Client: I have a nanobody designed against a eukaryotic YjgF-like protein, each numbered sequentially along its own chain.

The target is: MPAAERTLVTVLGAPRPNFDAYSLVVRSTGDTIHVAGFMGDDPETGKIVEGGVAAQADQAMKNIETCLKAAGSGVEKIVRRRMYFMNIKQDIKTVMDVWDRHVPKPQPVSTAVQISGLAKEGALIELEVEAEA

The starting design is: EVQLVESGGGLVQAGGSLRLSCVASGITLEKDLTAWYRQPPGNERDWVATIYLESINYADSVKGRFTVSRDNAKNTLYLQMNSLEPEDTATYYCWDSYNEIWGQGTLVTVSS

Predicted starting complex, target first:
Amino acid sequence: MPAAERTLVTVLGAPRPNFDAYSLVVRSTGDTIHVAGFMGDDPETGKIVEGGVAAQADQAMKNIETCLKAAGSGVEKIVRRRMYFMNIKQDIKTVMDVWDRHVPKPQPVSTAVQISGLAKEGALIELEVEAEA
Amino acid sequence: EVQLVESGGGLVQAGGSLRLSCVASGITLEKDLTAWYRQPPGNERDWVATIYLESINYADSVKGRFTVSRDNAKNTLYLQMNSLEPEDTATYYCWDSYNEIWGQGTLVTVSS
């Protein structure tokens, strides 16, 4: 069975990502689902989960998956991710490992940046996605 | 089926030590985010420690006294508890994040 209806675009002459960690270009056809950014919020308490950036990223992905399922989509249909780190050099490897546990290849297009603050006290990471229906 | 089974709880005097085990089946602990929680009598379940790959985090209340480790060959998570205090009295639970499953717990009672 084919994956989501998105199509990876082969690109010549642009810098290549290491180990297919993300796609340079994804073409999609159909409705686009836009999901709010999620920190590692516990859905029952609204507080950032304990356990450091790995636990927070894990919870953020669960929150994202809940939203995608509600919209009739899934993590395999994600076409774009945005990653917002309080400390990117410290945390990027851990967050990518968590991401890869949740999201199968082929990976979406990606932006990852360090930022000076997040909305909730104690938040170390926020994840945002767009997916195809 | 996925199953987590805790063991090693018991009665111990303050200042003592205890080692808890959590044996997993149906999952590979090395690849999953797993944690220890505890529920003191009559209270909410509190986070104790989390381990994922090389990342280990502890609650402030246990830092320096408790050590989490994992034996991948035995698919077992451990919690070494040293310098136990009566406030550590609780039922201790193992949790796996990916499958969202809890063990049944093991009771630790620390006497003064």

How does it sit?

Consultant: Nothing here is measured at the bench; the structures and all effects on binding are a model's predictions. The nanobody covers a helical surface and a neighbouring loop. From CDR1, Leu33 rests on the target's Ala54, Ala55 and Asp58, while target Arg101 takes a backbone hydrogen bond from Lys31 and a salt bridge from Asp32.

In CDR2, Tyr52 lies against target Ala54, Asp97 and Val98 and hydrogen-bonds to the Asp97 backbone, with Leu53 also touching Asp97. The binder's Thr50, Asn57 and framework Trp47 cover the target loop around Gly51. In CDR3, Ser97 hydrogen-bonds to target Asp58 and Lys62, Tyr98 leans on Arg101, and Glu100 forms a salt bridge with Lys62.

Client: What happens with L33I, T50H and L53H together?

Consultant: That brings a large predicted loss. The mutant has no reliable placement, so its contacts are unknown. Isoleucine branches closer to the backbone than Leu33, and histidines bring polar rings to where the binder met target Gly51 and Asp97. Any of these could spoil the fit.

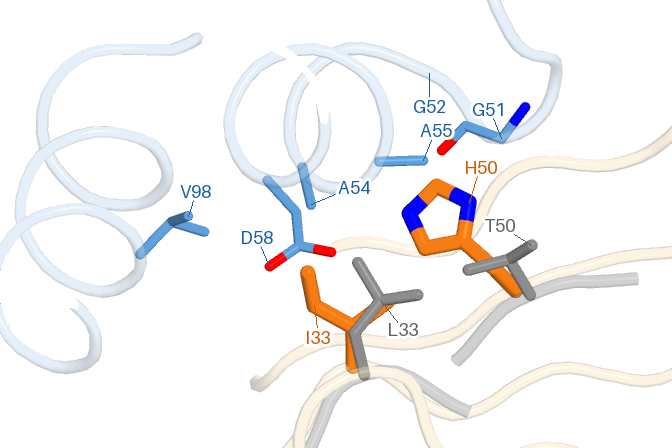
L33I and T50H near target Gly51, Ala54, Ala55 and Asp58, with old side chains gray, new ones orange and target residues blue. Dashes in these pictures mark polar contacts in a single prediction; only those that persist from model to model count as bonds in the text.

Client: And S55N alone?

Consultant: Predicted binding is essentially unchanged. In CDR2, Ser55 only grazes target Ala54, whereas the longer asparagine settles against Thr94. That contact seems to add little, and the starting design remains the current lead.

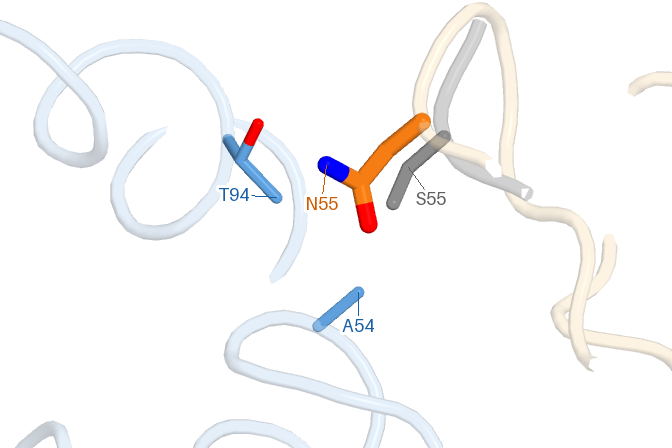
S55N beside target Ala54 and Thr94.

Client: How about K31N, L33F and Y52L?

Consultant: Predicted binding is sharply reduced, and no convincing complex emerges. The binder's residue 33 gains a bulky ring next to target Ala54, while residue 52 loses its ring over Val98, so both crowding and a gap are plausible. Shortening Lys31 need not break its backbone bond to target Arg101, but the effects can't be separated.

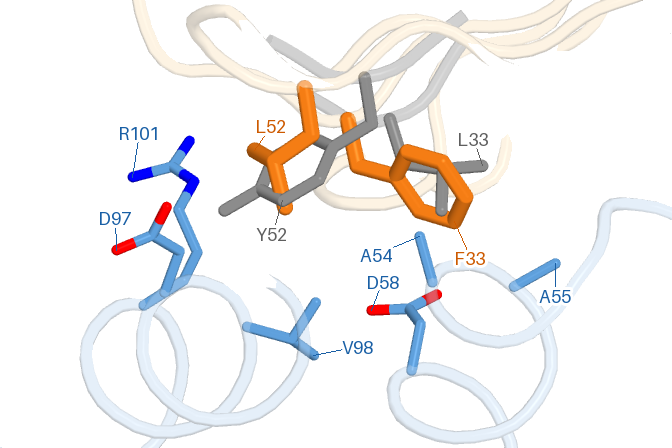
Y52L and L33F with target Ala54, Asp58, Asp97, Val98 and Arg101.

Client: What does Y52F do?

Consultant: It gives a large predicted gain and becomes the current lead. Phenylalanine keeps the ring against target Ala54, Asp97 and Val98, giving up the hydrogen bond to the Asp97 backbone. A hydroxyl has to shed water to enter an interface, and I infer that this one costs more than its bond returns. A plain hydrophobic ring appears to suit the alanine and valine better.

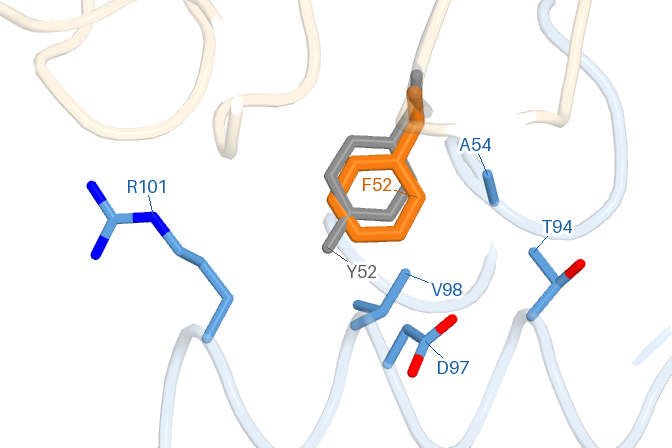
Y52F among target Ala54, Thr94, Asp97 and Val98.

Client: From there, what about F52Y, L53F and Y98L?

Consultant: The predicted loss is large. Tyr52 recovers its backbone bond to target Asp97, undoing the favorable mutation. Phe53 leaves Asp97 and merely brushes target Arg101, while Leu98 gives up tyrosine's packing on Arg101 for a faint touch of Lys62. The reversal probably contributes, and the weaker packing may too.

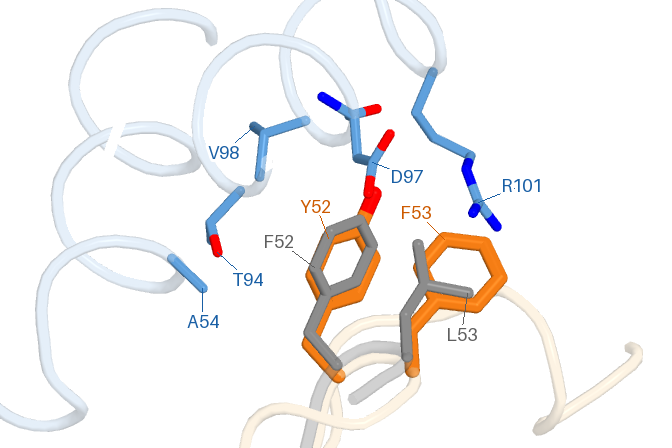
F52Y and L53F near target Ala54, Asp97, Val98 and Arg101.

Client: Suppose we make L33M, L53M and S97L.

Consultant: Predicted binding falls steeply, with no trustworthy pose. Leucine cannot make the side-chain hydrogen bonds that the binder's Ser97 offers at target Asp58 and Lys62. The methionines are also more flexible than the leucines they replace, which may loosen the packing on target Ala54 and Asp97.

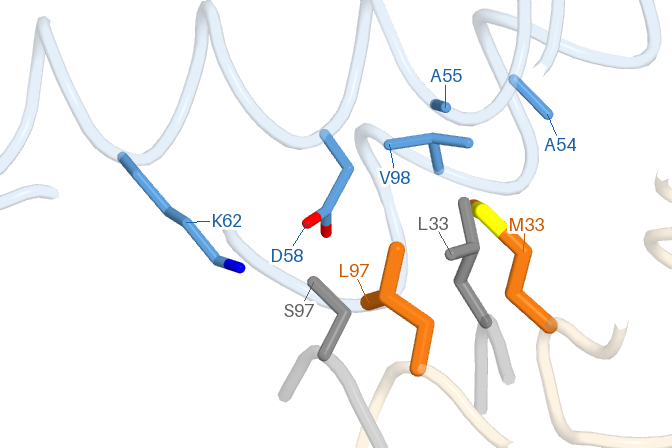
L33M and S97L with target Ala54, Ala55, Asp58 and Lys62.

Client: What is the effect of F52K?

Consultant: A large predicted loss. Lysine forms a salt bridge with target Asp97 and lies along Ala54 and Thr94, but loses Val98. Elsewhere, the binder's Asn57 reaches target Gly52 and Tyr98 gains a backbone bond to Arg101. However, Lys31 and Asp32 lose their bonds to Arg101, and Ser97 its backbone bond to Lys62. Apparently a charge pair cannot replace the ring, and the wider interface shifts without it.

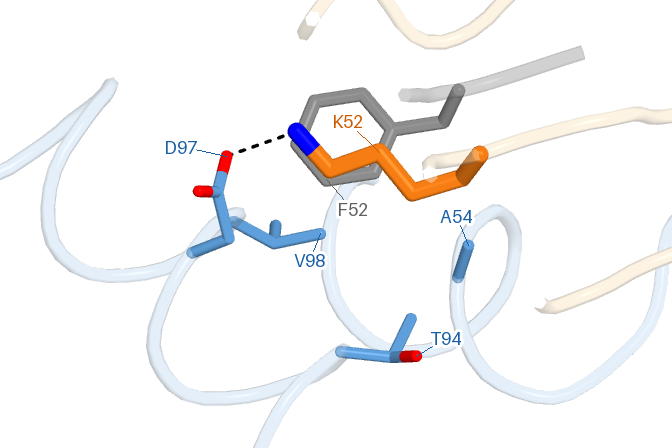
F52K against target Ala54, Thr94, Asp97 and Val98.

Client: And L53R, N57D and E100R?

Consultant: Predicted binding is reduced, though less drastically. Arg53 stays against target Asp97 and adds a salt bridge, and Asp57 still rests on Gly51. Arg100 replaces the attraction to target Lys62 with a nearby like charge. Repulsion could contribute, as could a charged aspartate against the loop, but this mutant isolates neither.

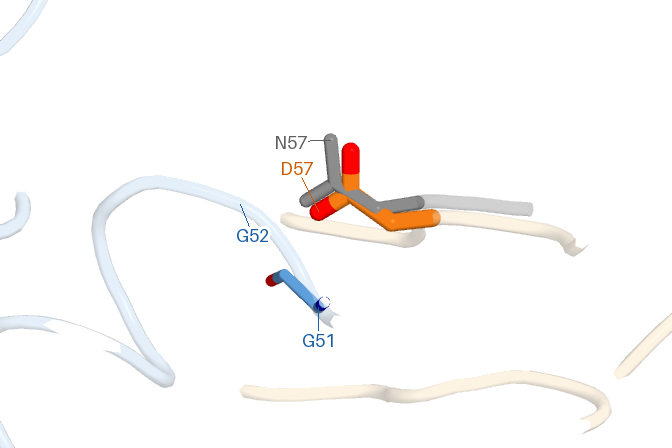
N57D beside target Gly51 and Gly52.

Client: Where do K31R, L33Q and E100M leave us?

Consultant: With a large predicted loss and an uncertain binding position. Arginine preserves the charge of the binder's Lys31, but glutamine puts a polar amide where Leu33 covered the target's alanines, and methionine cannot form a salt bridge with Lys62. I suspect the glutamine, though that is only chemical reasoning.

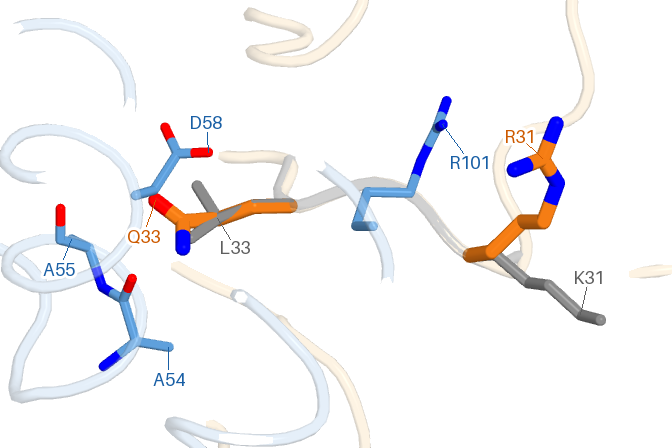
L33Q and K31R laid onto the earlier design's pose, near target Ala54, Asp58 and Arg101.

Client: What about D32E, S55N and Y98F?

Consultant: Predicted binding is improved, and this mutant becomes the current lead, retaining Phe52. Glu32 loses the salt bridge and only skims target Arg101, while Asn55 settles on Thr94. Phe98 lies against target Asp58 as well as Arg101, and the binder's Leu33 slips off Ala55. Removing another hydroxyl may let the ring seat better. Still, no single mutation can take the credit, and S55N alone made no clear difference earlier.

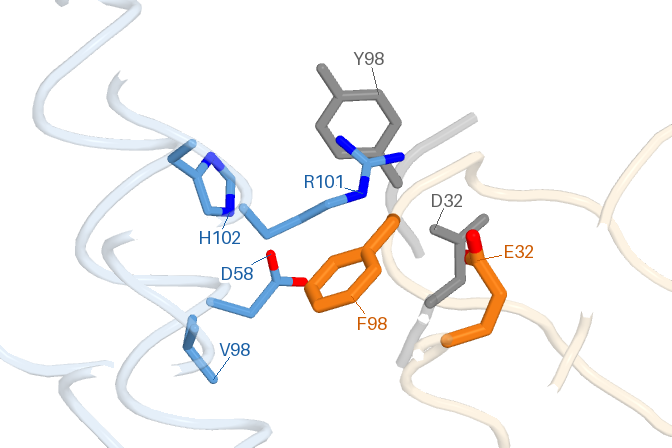
Y98F and D32E near target Asp58, Val98, Arg101 and His102.

Client: How does F52A compare with that lead?

Consultant: It shows a large predicted loss, and the nanobody has no dependable pose. In the current lead, Phe52 spans target Ala54, Thr94, Asp97 and Val98. A methyl group cannot fill that space, so this single mutation supports the ring's role as an anchor.

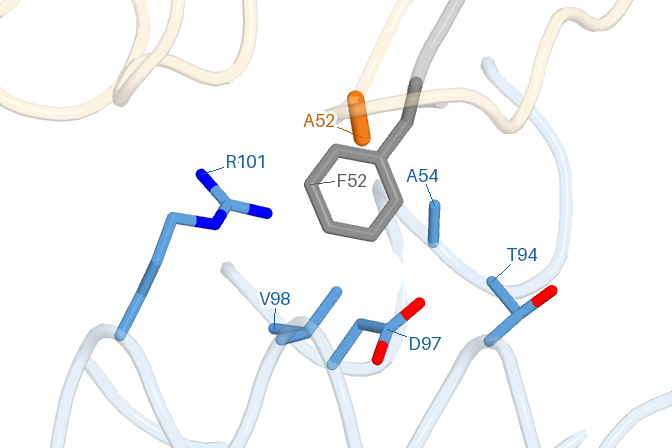
F52A with target Ala54, Thr94, Asp97 and Val98.

Client: And the combination N55D, N57D and F98Y?

Consultant: Predicted binding is greatly reduced, without a credible complex to inspect. In the lead, Asn55 touches target Thr94 and Asn57 hydrogen-bonds to the Gly51 backbone. Aspartates lack the amide's hydrogen donor and add negative charge near the target's Asp97 and Glu50, which could be unfavorable. The hydroxyl also returns to the binder's residue 98, so the cause stays open.

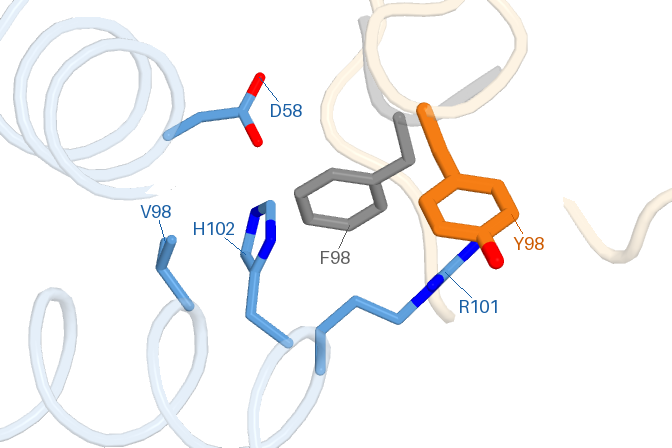
F98Y laid onto the earlier design's pose, near target Asp58, Arg101 and His102.

Client: What does L29V change?

Consultant: Predicted binding stays about level, and the lead is kept. Neither leucine nor valine at this CDR1 position makes lasting contact with the target, which probably explains the tolerance.

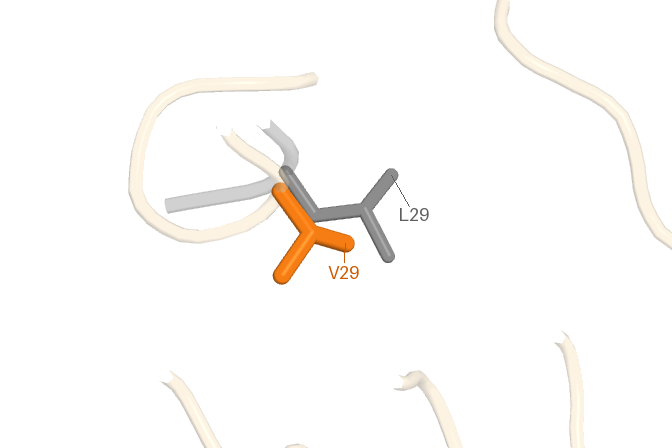
L29V, with no target residue close enough to be drawn.

Client: How do F52Q, N55S and N57Q fare?

Consultant: They produce a large predicted loss. Gln52 only grazes the patch the ring filled, and Ser55 loosens the contact with target Thr94. Gln57 lies on target Gly51 and Gly52 but loses the backbone hydrogen bond. The binder's Leu33 regains Ala55 and Phe98 reaches His102, while Glu100 stops packing against Lys62. Given the single mutations at binder position 52, the missing ring is the likeliest cause.

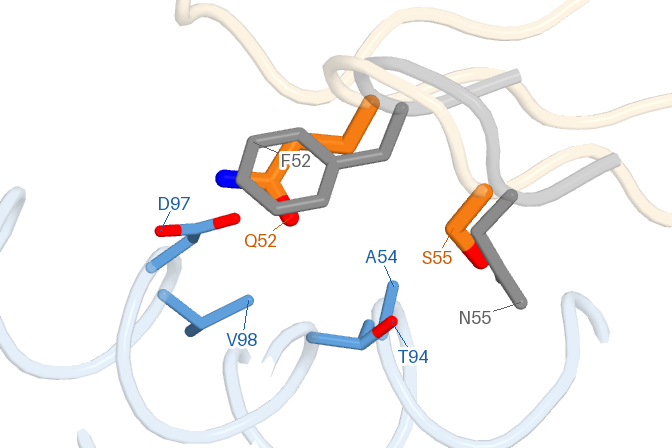
F52Q and N55S near target Ala54, Thr94, Asp97 and Val98.

Client: What if we take L33I, N55Y and S97V?

Consultant: Predicted binding is much reduced, and the placement is unresolved. Valine removes the binder's Ser97 hydroxyl from beside target Asp58 and Lys62, isoleucine reshapes the contact with Ala54, and tyrosine adds bulk near Thr94. Lost bonding or crowding could each be responsible.

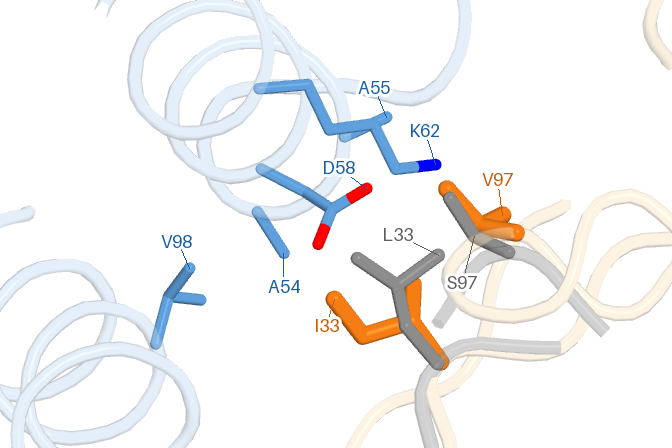
L33I and S97V with target Ala54, Ala55, Asp58 and Lys62.

Client: And F52S, F98I and E100D?

Consultant: Here the predicted loss is large, with no well-defined pose. The binder loses its rings over target Val98 and Arg101, and aspartate has less reach toward Lys62 than glutamate. Judging from F52A, so small a residue at position 52 might be enough to explain it.

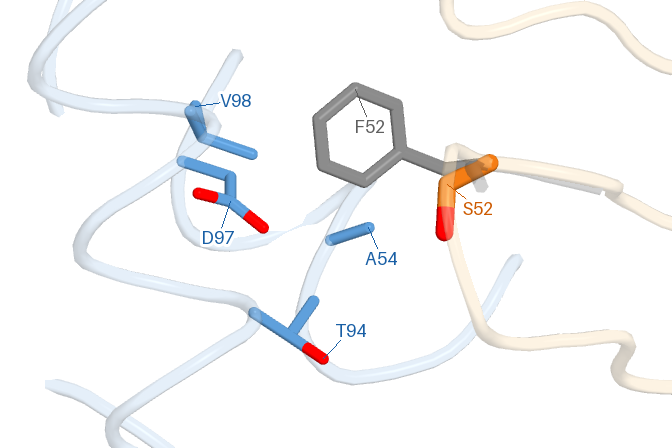
F52S laid onto the earlier design's pose, beside target Ala54, Thr94, Asp97 and Val98.

Client: What comes of E32D, N57M and F98D?

Consultant: A heavy predicted loss, again without a reliable arrangement. Asp32 restores a residue that earlier leads tolerated. Met57 cannot reproduce the amide's bond to target Gly51, and Asp98 swaps a ring for a negative charge beside target Asp58. Those two seem the stronger suspects.

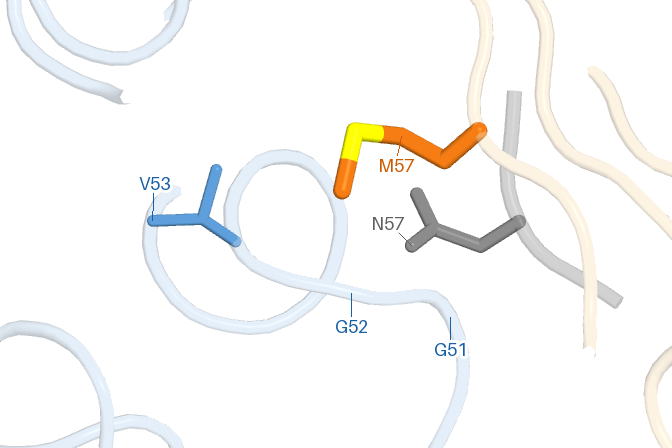
N57M near target Gly51, Gly52 and Val53.

Client: What about E100K?

Consultant: Predicted binding is about unchanged, so the lead stands. Lysine loses the salt bridge with target Lys62 but still packs against it. That charge pair seems dispensable, perhaps because flexible side chains can point their charges toward water. It also cautions against blaming E100R alone for the earlier loss.

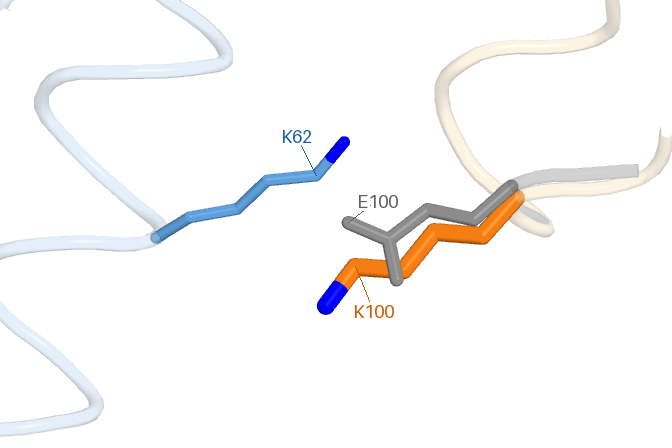
E100K beside target Lys62.

Client: Which design is best overall?

Consultant: The one carrying Y52F, D32E, S55N and Y98F. It shows a large predicted gain over the start, with moderate confidence in the modelled interface.

Its sequence is: EVQLVESGGGLVQAGGSLRLSCVASGITLEKELTAWYRQPPGNERDWVATIFLENINYADSVKGRFTVSRDNAKNTLYLQMNSLEPEDTATYYCWDSFNEIWGQGTLVTVSS

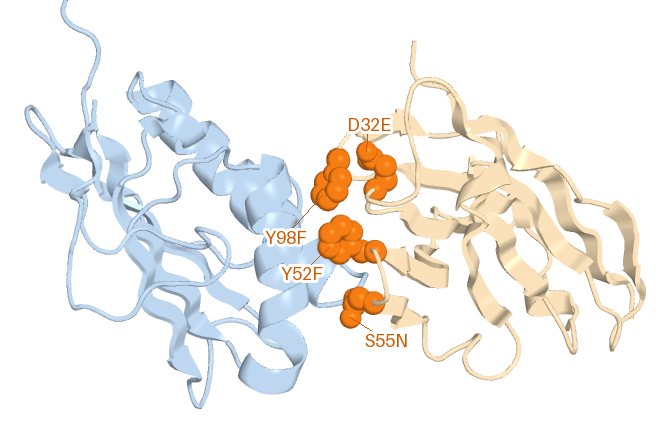
The whole final complex, with the target pale blue, the binder pale orange and side chains that differ from the start as orange spheres.

Client: So what does this target want from a binder?

Consultant: Most clearly, the predictions favor phenylalanine at binder position 52, covering target Ala54, Thr94, Asp97 and Val98. Tyrosine, lysine and alanine each do much worse there.

Around it, they favor hydrophobic Leu33 on target Ala54 and Asp58, Leu53 on Asp97, and a Phe98 ring against Asp58 and Arg101. Small polar Ser97 bonds to target Asp58 and Lys62, and the Asn57 amide to the Gly51 backbone. These preferences are less certain, because those positions change only in combinations. The binder's Trp47 and Thr50 complete the cover of the loop, while positions 29, 55 and 100 tolerate the single mutations tried.

The predictions argue against shrinking or charging the ring at 52, and suggest caution over hydrophobic replacements for Ser97 or aspartate at 57. Above all, avoid trading close hydrophobic packing for an extra hydrogen bond or salt bridge.